# Editing a minibinder against a Lachnospiraceae oxidoreductase domain

The target is a Gfo/Idh/MocA-like oxidoreductase C-terminal domain-containing protein from Lachnospiraceae.

Target sequence: MWILEDVLYIPMKNTNTIKYDFIASSYTHYFNQKQKKRAAGKYPHKVIDMLKEENLNKIKKMTRLENNWNGTGGSAFSDTAIHFFESIIGALVKQPQIAPTGRNSLLMQYEKEDKSLLAFEVGERKTEKVYIPGGDFSLAQVQIFTENVSQRINESVECFYESGEN

Starting binder: SEIAKYLVKLIEQGNLEKLAKAVKLYFKIKSKDPSKNTFTDTLYAKDSNGKDVKLDLTLKYNPKTGKYRITVIVTKQ

Predicted structure:
């Protein structure tokens, strides 16, 4: 959920120029994830997922990033966030493309051939989901959630690839 | 350009909440480096009267407050 807190006044100094200046915040809940034992259940045949191991290795390397690693004020990642990212990636049925952000968060993306996009920015306290059907920016849907993150990502991904609902 | 048209439409409608959301979303999906905490770009479109409009966009994340600052500078030519 986005909250628009402030809109700065439009300067009257330029006759052909108008400035809009916004301050916005996302509503934030403290996130406390309790693991359910069945969510991490064993399969009859263990399959080594090379994509999952690649993503876990990327997250491990993120522990080495120092303050200002992105050149624009990105902080070092908290231990809590790193453990959370590892837990999420370990629980995903289908692996996304991932990238670190300077916001103590992990970006996850899934894309279809028709240019539809399903993306998540996973932070310590909230996850922001973006769905863009058919590459049409005006139809974008944004949701914020704080609980059952890996379950909600898995459900969203299942729907996304089944021509679905999200 | 289609994104620029959409942003101009939102400005003309006075839909400032959607404008702010759209600019943030624009940078999250169109930026070459979404890991950055500061994003800038310039877009061009025509308004409803066919006049040229320049949009200077800035998105800044403040890690100390967790807030975003969105700036849209509209120049009619």
């Amino acid at each position: 959920m986005w909250i628009l807190e402030d809109v700065l006044y439009i300067p009257m100094k330029n006759t052909n120029t108008i400035k809009y200046d916004f301050i916005a915040s996302s509503y934030t809940h403290y996130f406390n994830q309790k693991q359910k034992k069945r969510a991490a259940g064993k399969y009859p045949h263990k399959v080594i997922d090379m994509l999952k191991e690649e993503n876990l290795n990327k997250i491990k390397k993120m522990t080495r990033l120092e303050n200002n690693w992105n050149g624009t004020g990105g902080s070092a990642f908290s231990d809590t966030a790193i453990h959370f990212f590892e837990s999420i990636i370990g629980a995903l049925v289908k692996q996304p493309q991932i990238a670190p952000t300077g916001r103590n968060s992990l970006l996850m993306q899934y894309e279809k051939e028709d240019k539809s996009l399903l993306a998540f920015e996973v932070g310590e306290r909230k996850t922001e989901k973006v769905y863009i059907p058919g590459g049409d920016f005006s139809l974008a849907q944004v949701q914020i959630f704080t609980e059952n993150v890996s379950q909600r990502i898995n459900e969203s991904v299942e729907c996304f690839y089944e021509s679905g609902e999200n | 350009s289609e994104i620029a048209k959409y942003l101009v439409k939102l400005i003309e409608q006075g839909n400032l909440e959607k404008l702010a959301k759209a600019v943030k979303l624009y940078f999250k999906i169109k930026s070459k480096d979404p890991s950055k905490n500061t994003f800038t770009d310039t877009l061009y479109a025509k308004d409803s009267n066919g006049k040229d409009v320049k949009l200077d966009l800035t998105l800044k994340y403040n890690p100390k407050t967790g807030k975003y600052r969105i700036t849209v500078i509209v120049t009619k030519q």

Every structure and binding effect here is a computer prediction, not a measurement.

## Val74 to Asn

The binder's Val74, in its third strand, pairs backbones with target Ile18 and rests against target Tyr20. How is predicted binding affected by Val74 to Asn?

Negatively. Asn keeps the backbone hydrogen bond but loses Tyr20, probably because a polar amide is a poor partner for that aromatic ring.

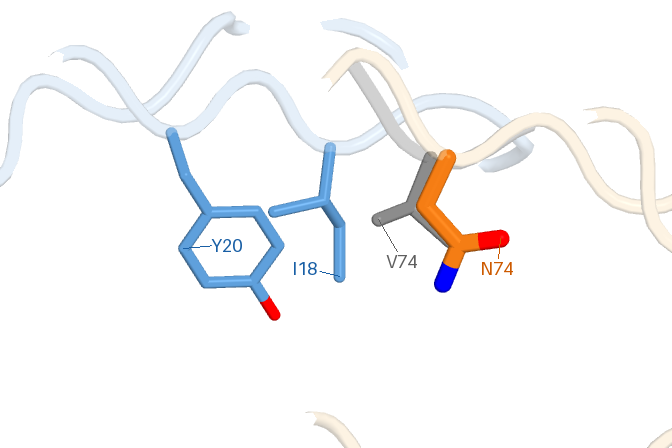
Val74 to Asn beside target Ile18 and Tyr20, with the old side chain gray, the new one orange and target residues blue. Here and below, any dashes link polar atoms that lie close in one sampled model; the description keeps to bonds found in a majority of the models.

## Lys18 to Glu and Ser35 to Asp

Binder Lys18, in the second helix, has no steady target contact. Ser35, in a binder loop, touches target Trp69 and hydrogen-bonds through its backbone to Asn70 and Gly102. Which direction does predicted affinity move with Lys18 to Glu and Ser35 to Asp?

Sharply downward. No reliable bound arrangement emerges. A charged Asp may fit poorly in that snug loop, but this candidate cannot separate the two edits.

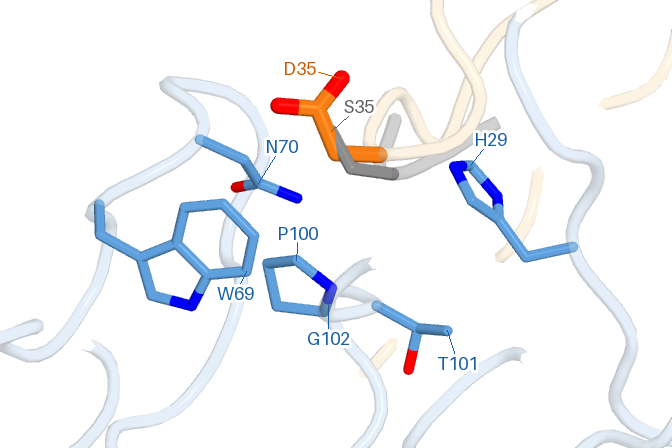
Ser35 to Asp, with target residues including Trp69, Asn70 and Gly102.

## Ile29 to Ser

Ile29, in the binder's second helix, sits against target Leu117, Ile132 and Phe137. Does Ile29 to Ser make the modelled binder stickier?

No, less sticky. Ser touches target Tyr30 and Phe137 but leaves Leu117 and Ile132. A small polar group likely covers this greasy patch poorly.

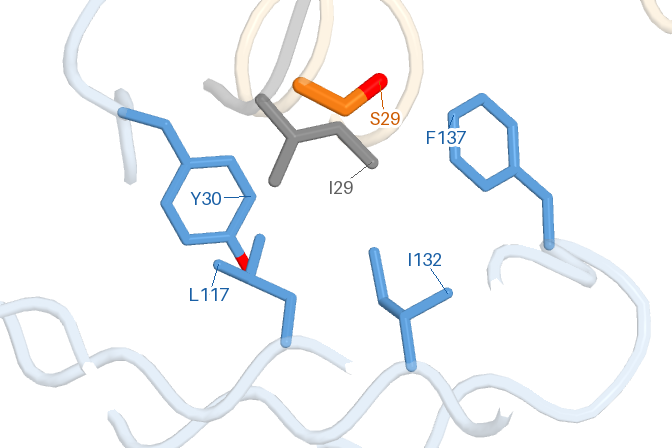
Ile29 to Ser among target Tyr30, Leu117, Ile132 and Phe137.

## Ile3 to Phe and Val74 to Ile

Ile3, in the binder's first helix, touches target Phe137, while strand residue Val74 meets target Ile18 and Tyr20. If the running best acquired Ile3 to Phe and Val74 to Ile, which way would predicted binding move?

Downward, most likely. Phe3 keeps Phe137, but Ile74 leans on Ile18 instead of Tyr20, and the binder's loop loses hydrogen bonds to target Gly102 and Arg103. Tyr20 has now slipped away with both replacements of Val74, which may matter, though either edit could be responsible.

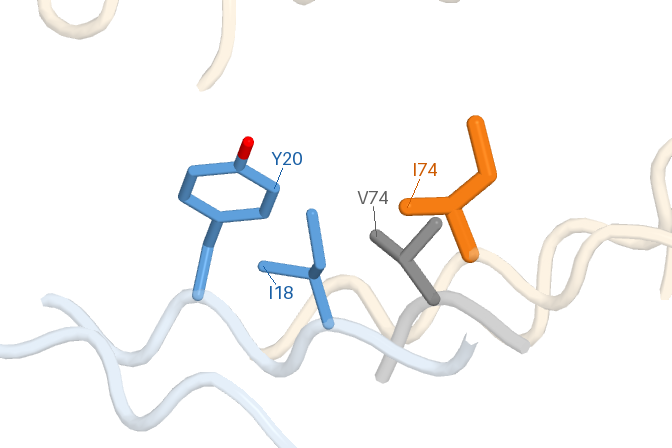
Val74 to Ile beside target Ile18 and Tyr20.

## Tyr6 to Lys

Tyr6, in the binder's first helix, lies against target Phe137 and Ser138. What does Tyr6 to Lys do to computed binding?

It harms it badly, leaving no convincing docked structure. A flexible, charged chain presumably cannot replace the broad ring that covers Phe137.

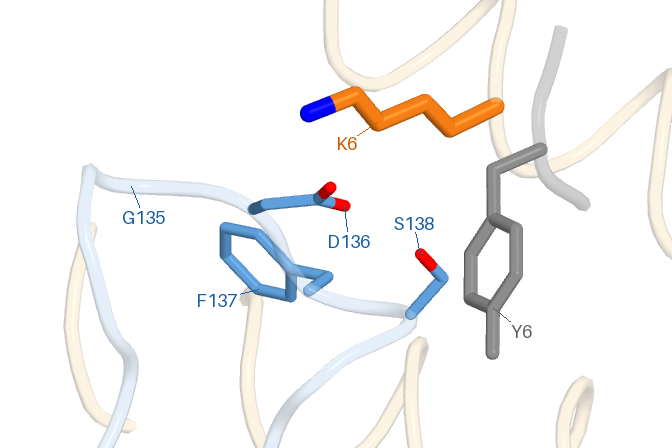
Tyr6 to Lys near target Gly135, Asp136, Phe137 and Ser138.

## Lys28 to Leu and Ile29 to Val

In the binder's second helix, Lys28 forms salt bridges with target Glu121 and Glu128, and Ile29 touches target Leu117, Ile132 and Phe137. Where does predicted affinity go with Lys28 to Leu and Ile29 to Val?

Upward, and this candidate becomes the running best. Leu28 gives up the salt bridges and only grazes target Arg103, Leu107, Gln109 and Glu121. Val29 keeps Leu117 and Phe137, while binder Leu25 gains target Val142 and binder Lys30 gains Phe137. Perhaps the helix settles better with compact nonpolar residues; exposed salt bridges often contribute little. The credit belongs to the pair.

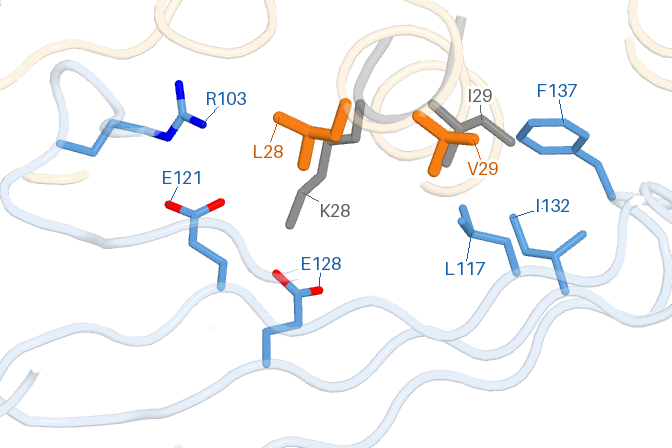
Lys28 to Leu and Ile29 to Val, with target Arg103, Leu117, Glu121, Glu128, Ile132 and Phe137.

## Thr38 to Ile and Phe39 to Trp

In the binder's first strand, Thr38 brushes target Thr72 and Phe39 brushes target Arg103. Do Thr38 to Ile and Phe39 to Trp make the binder stickier in the model?

No, less sticky. Both new side chains press more firmly on those partners, and binder Asn37 gains a hydrogen bond to Arg103, but binder Val29 loses target Phe137. Added bulk here may dislodge packing elsewhere.

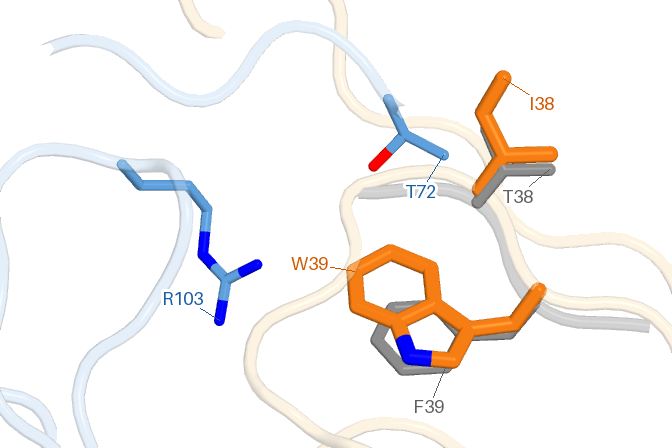
Thr38 to Ile and Phe39 to Trp beside target Thr72 and Arg103.

## Val29 to Ile and Pro34 to Arg

On the binder, helix residue Val29 touches target Leu117 and Phe137, and loop residue Pro34 touches target Leu107. Suppose the running best took on Val29 to Ile and Pro34 to Arg: where would computed binding move?

Probably nowhere, so neither edit is kept. Ile29 meets target Leu117, Val130 and Ile132. Arg34 keeps Leu107 and adds hydrogen bonds to target Arg103 and Gln109. However, position 29 loses Phe137 and binder Leu25 loses target Val142, so gains and losses may cancel.

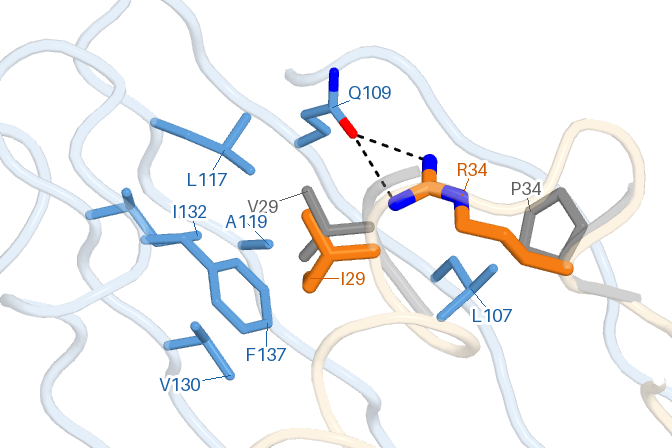
Val29 to Ile and Pro34 to Arg, with target residues including Leu107, Gln109, Leu117 and Phe137.

## Asn37 to Asp

Asn37, in the binder's loop, nestles against target Thr72 and Gly102 and hydrogen-bonds to both. How does Asn37 to Asp affect predicted binding?

Negatively. Asp retains only hydrogen bonding to Thr72, and neighboring Lys36 loses its bond to the backbone of target Asn70. Asn can donate hydrogen bonds from its side chain and charged Asp cannot, which plausibly loosens the network.

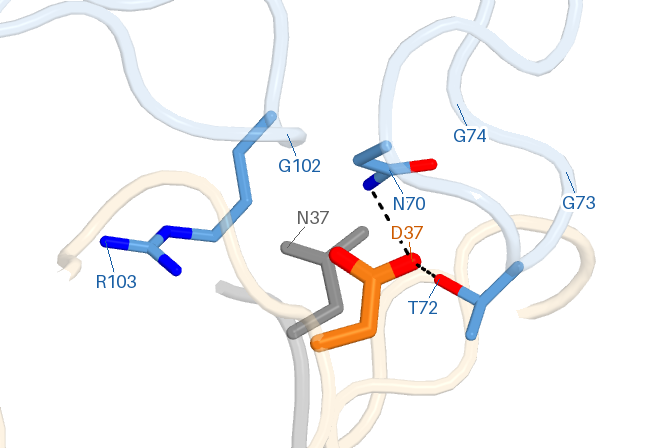
Asn37 to Asp, with target residues including Asn70, Thr72 and Gly102.

## Ile3 to Ala and Tyr61 to His

Binder Ile3 touches target Phe137, and Tyr61, in the binder's second strand, lies against target Arg103. Which way does expected affinity move with Ile3 to Ala and Tyr61 to His?

Far downward, with no dependable placement on the target. Ala offers Phe137 little surface, and His is a weaker partner than Tyr for a positive arginine. Either could explain the drop.

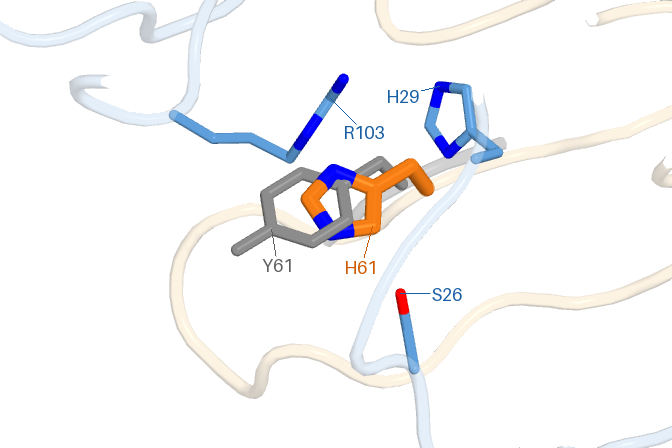
Tyr61 to His near target Ser26, His29 and Arg103.

## Ser35 to Asp and Tyr61 to His

The binder's Ser35 holds its loop against target Trp69, Asn70 and Gly102, while its Tyr61 contacts target Arg103. Do Ser35 to Asp and Tyr61 to His together make the modelled binder stickier?

No, much less sticky, and again the complex is uncertain. Each edit has now appeared in two steep declines, but always with a partner, so neither is established as the cause.

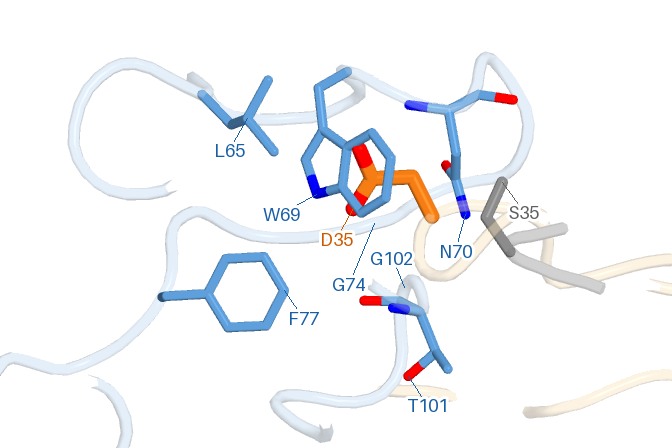
Ser35 to Asp, laid onto the earlier design's pose, with target residues including Trp69, Asn70 and Gly102.

## Leu28 to Phe

Leu28, in the binder's second helix, lightly touches target Arg103, Leu107, Gln109 and Glu121. If the running best acquired Leu28 to Phe, which direction would predicted binding take?

Downward, most likely. Phe sits against target Leu107, Ala119, Glu121 and Val130, and binder Asn37 gains a hydrogen bond to Arg103. These fuller contacts do not explain the decline, though the rigid ring may be too bulky.

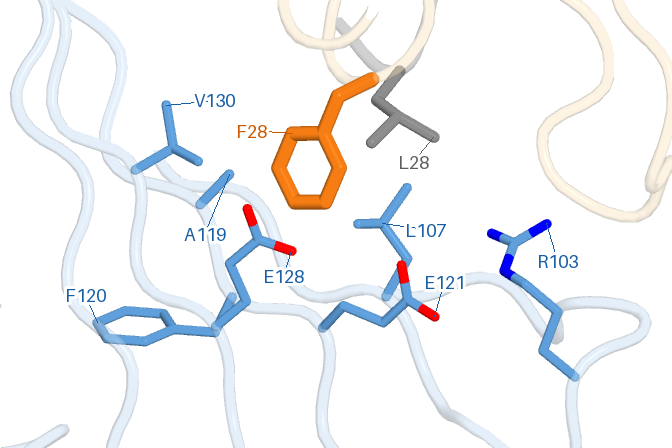
Leu28 to Phe, with target residues including Leu107, Ala119, Glu121 and Val130.

## Leu19 to Ile and Lys30 to Gln

From the binder's second helix, Leu19 touches target Phe22 and Lys30 touches target Phe137. How is computed binding affected by Leu19 to Ile and Lys30 to Gln?

Negatively. Both contacts survive, binder Leu16 gains target Val7, and binder Thr75 loses its hydrogen bond to target Thr17. That exchange offers no clear explanation, although Ile, branching close to the backbone, generally suits helices less well than Leu.

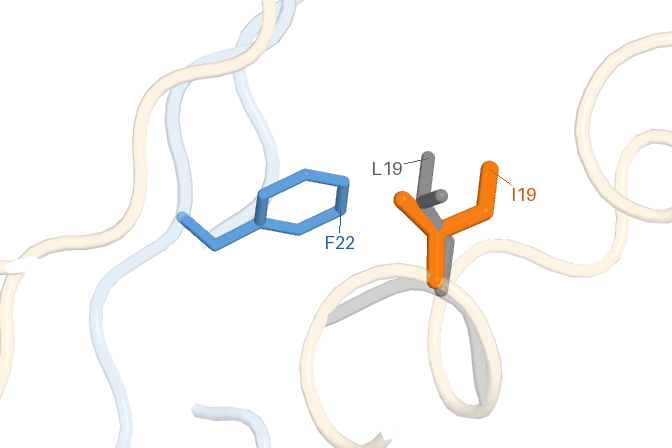
Leu19 to Ile beside target Phe22.

## Ile3 to Phe and Thr38 to Ile

Ile3, in the binder's first helix, meets target Phe137, while Thr38, in its first strand, skims target Thr72. Which direction does predicted affinity move with Ile3 to Phe and Thr38 to Ile?

Upward, and both edits join the running best. Phe3 sets a ring against Phe137 and Ile38 rests more fully on Thr72, plausibly burying more nonpolar surface. Neither is tested alone, but the result suggests that their earlier partners, Val74 to Ile and Phe39 to Trp, drove those declines.

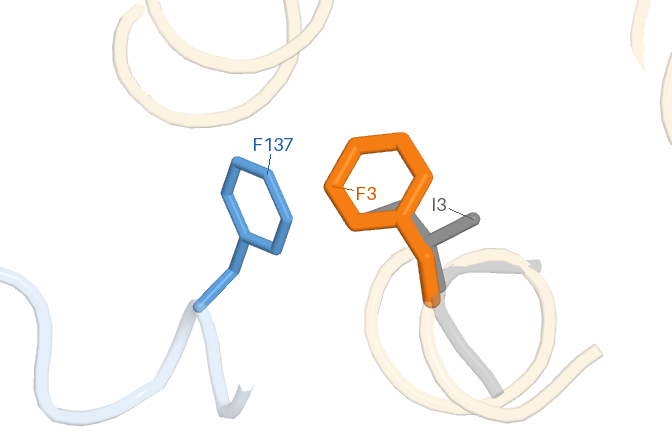
Ile3 to Phe beside target Phe137.

## Phe39 to Trp

Phe39, in the binder's first strand, makes only glancing contact with target Arg103. Does Phe39 to Trp by itself make the binder stickier in the prediction?

No, far less sticky. Trp lies against Arg103, and the backbone of binder Pro34 gains a hydrogen bond there. Yet the binder's Leu28, Val29 and Asn37 lose their packing against target Leu107, Phe137 and Thr72, respectively. The larger ring probably wedges the surrounding interface apart.

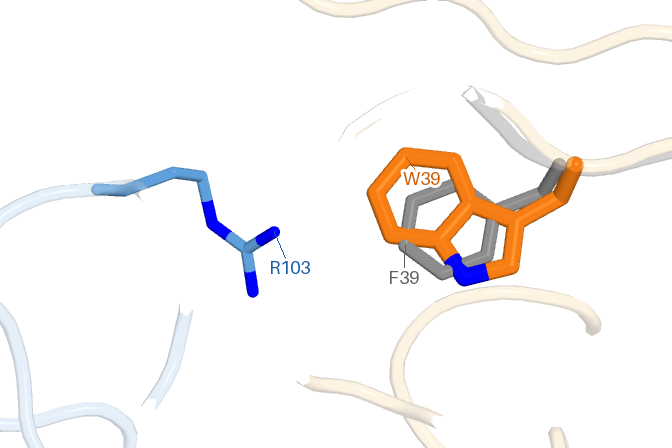
Phe39 to Trp beside target Arg103.

## Lys24 to Arg

Lys24, in the binder's second helix, rests on target Trp2 and forms a salt bridge with target Glu128. Were the running best to acquire Lys24 to Arg, where would modelled binding move?

Upward, most likely, and the edit is kept. Arg has the same partners, while binder Lys36 loses a backbone hydrogen bond to target Arg103, so the contacts alone do not explain the gain. Arginine's flat, charged tip may suit both the tryptophan ring and the glutamate better.

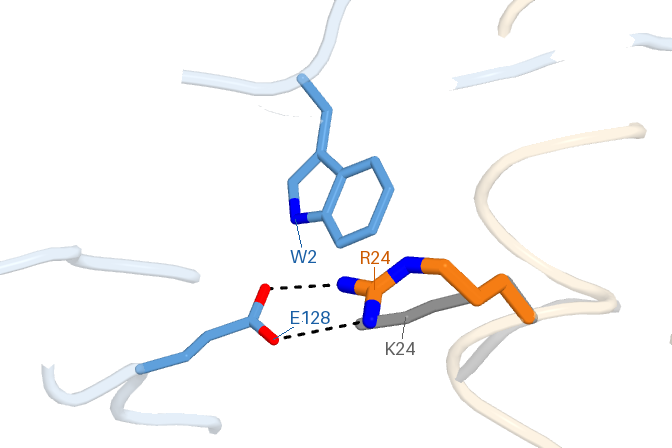
Lys24 to Arg with target Trp2 and Glu128.

## What this target wants from a binder

The best design carries Ile3 to Phe, Lys24 to Arg, Lys28 to Leu, Ile29 to Val and Thr38 to Ile, and is predicted to bind far better than the start.

Final binder: SEFAKYLVKLIEQGNLEKLAKAVRLYFLVKSKDPSKNIFTDTLYAKDSNGKDVKLDLTLKYNPKTGKYRITVIVTKQ

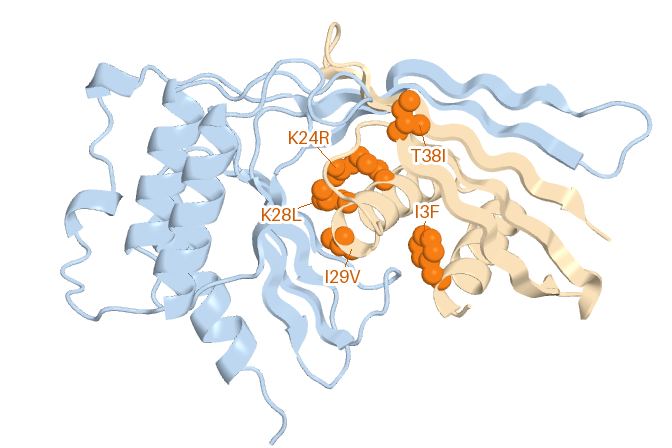
The final complex, with the target pale blue, the binder pale orange and side chains that differ from the start as orange spheres.

The predictions favor a binder whose third strand pairs with the target's backbone, through binder Tyr68, Ile70, Val72, Val74 and Lys76, with Val74 reaching target Tyr20. They also favor nonpolar cover from the helices. Binder Leu16, Leu19 and Ala20 meet target Phe22, while Phe3, Tyr6, Leu25, Tyr26, Val29 and Lys30 surround target Phe137.

Elsewhere on the binder, the favored choices are Arg at 24 for target Trp2 and Glu128, a moderately sized Leu at 28, and Ile at 38 against target Thr72. The predictions also support keeping binder Ser35 and Asn37 in the loop's hydrogen-bond network and Tyr61 against target Arg103, although only Asn37 among these is tested alone.

They disfavor polar or charged replacements at binder positions 6, 29 and 74, Asp at 37, and larger rings at 28 and 39. On this target, a closer local contact does not reliably improve predicted binding, especially when packing elsewhere is lost.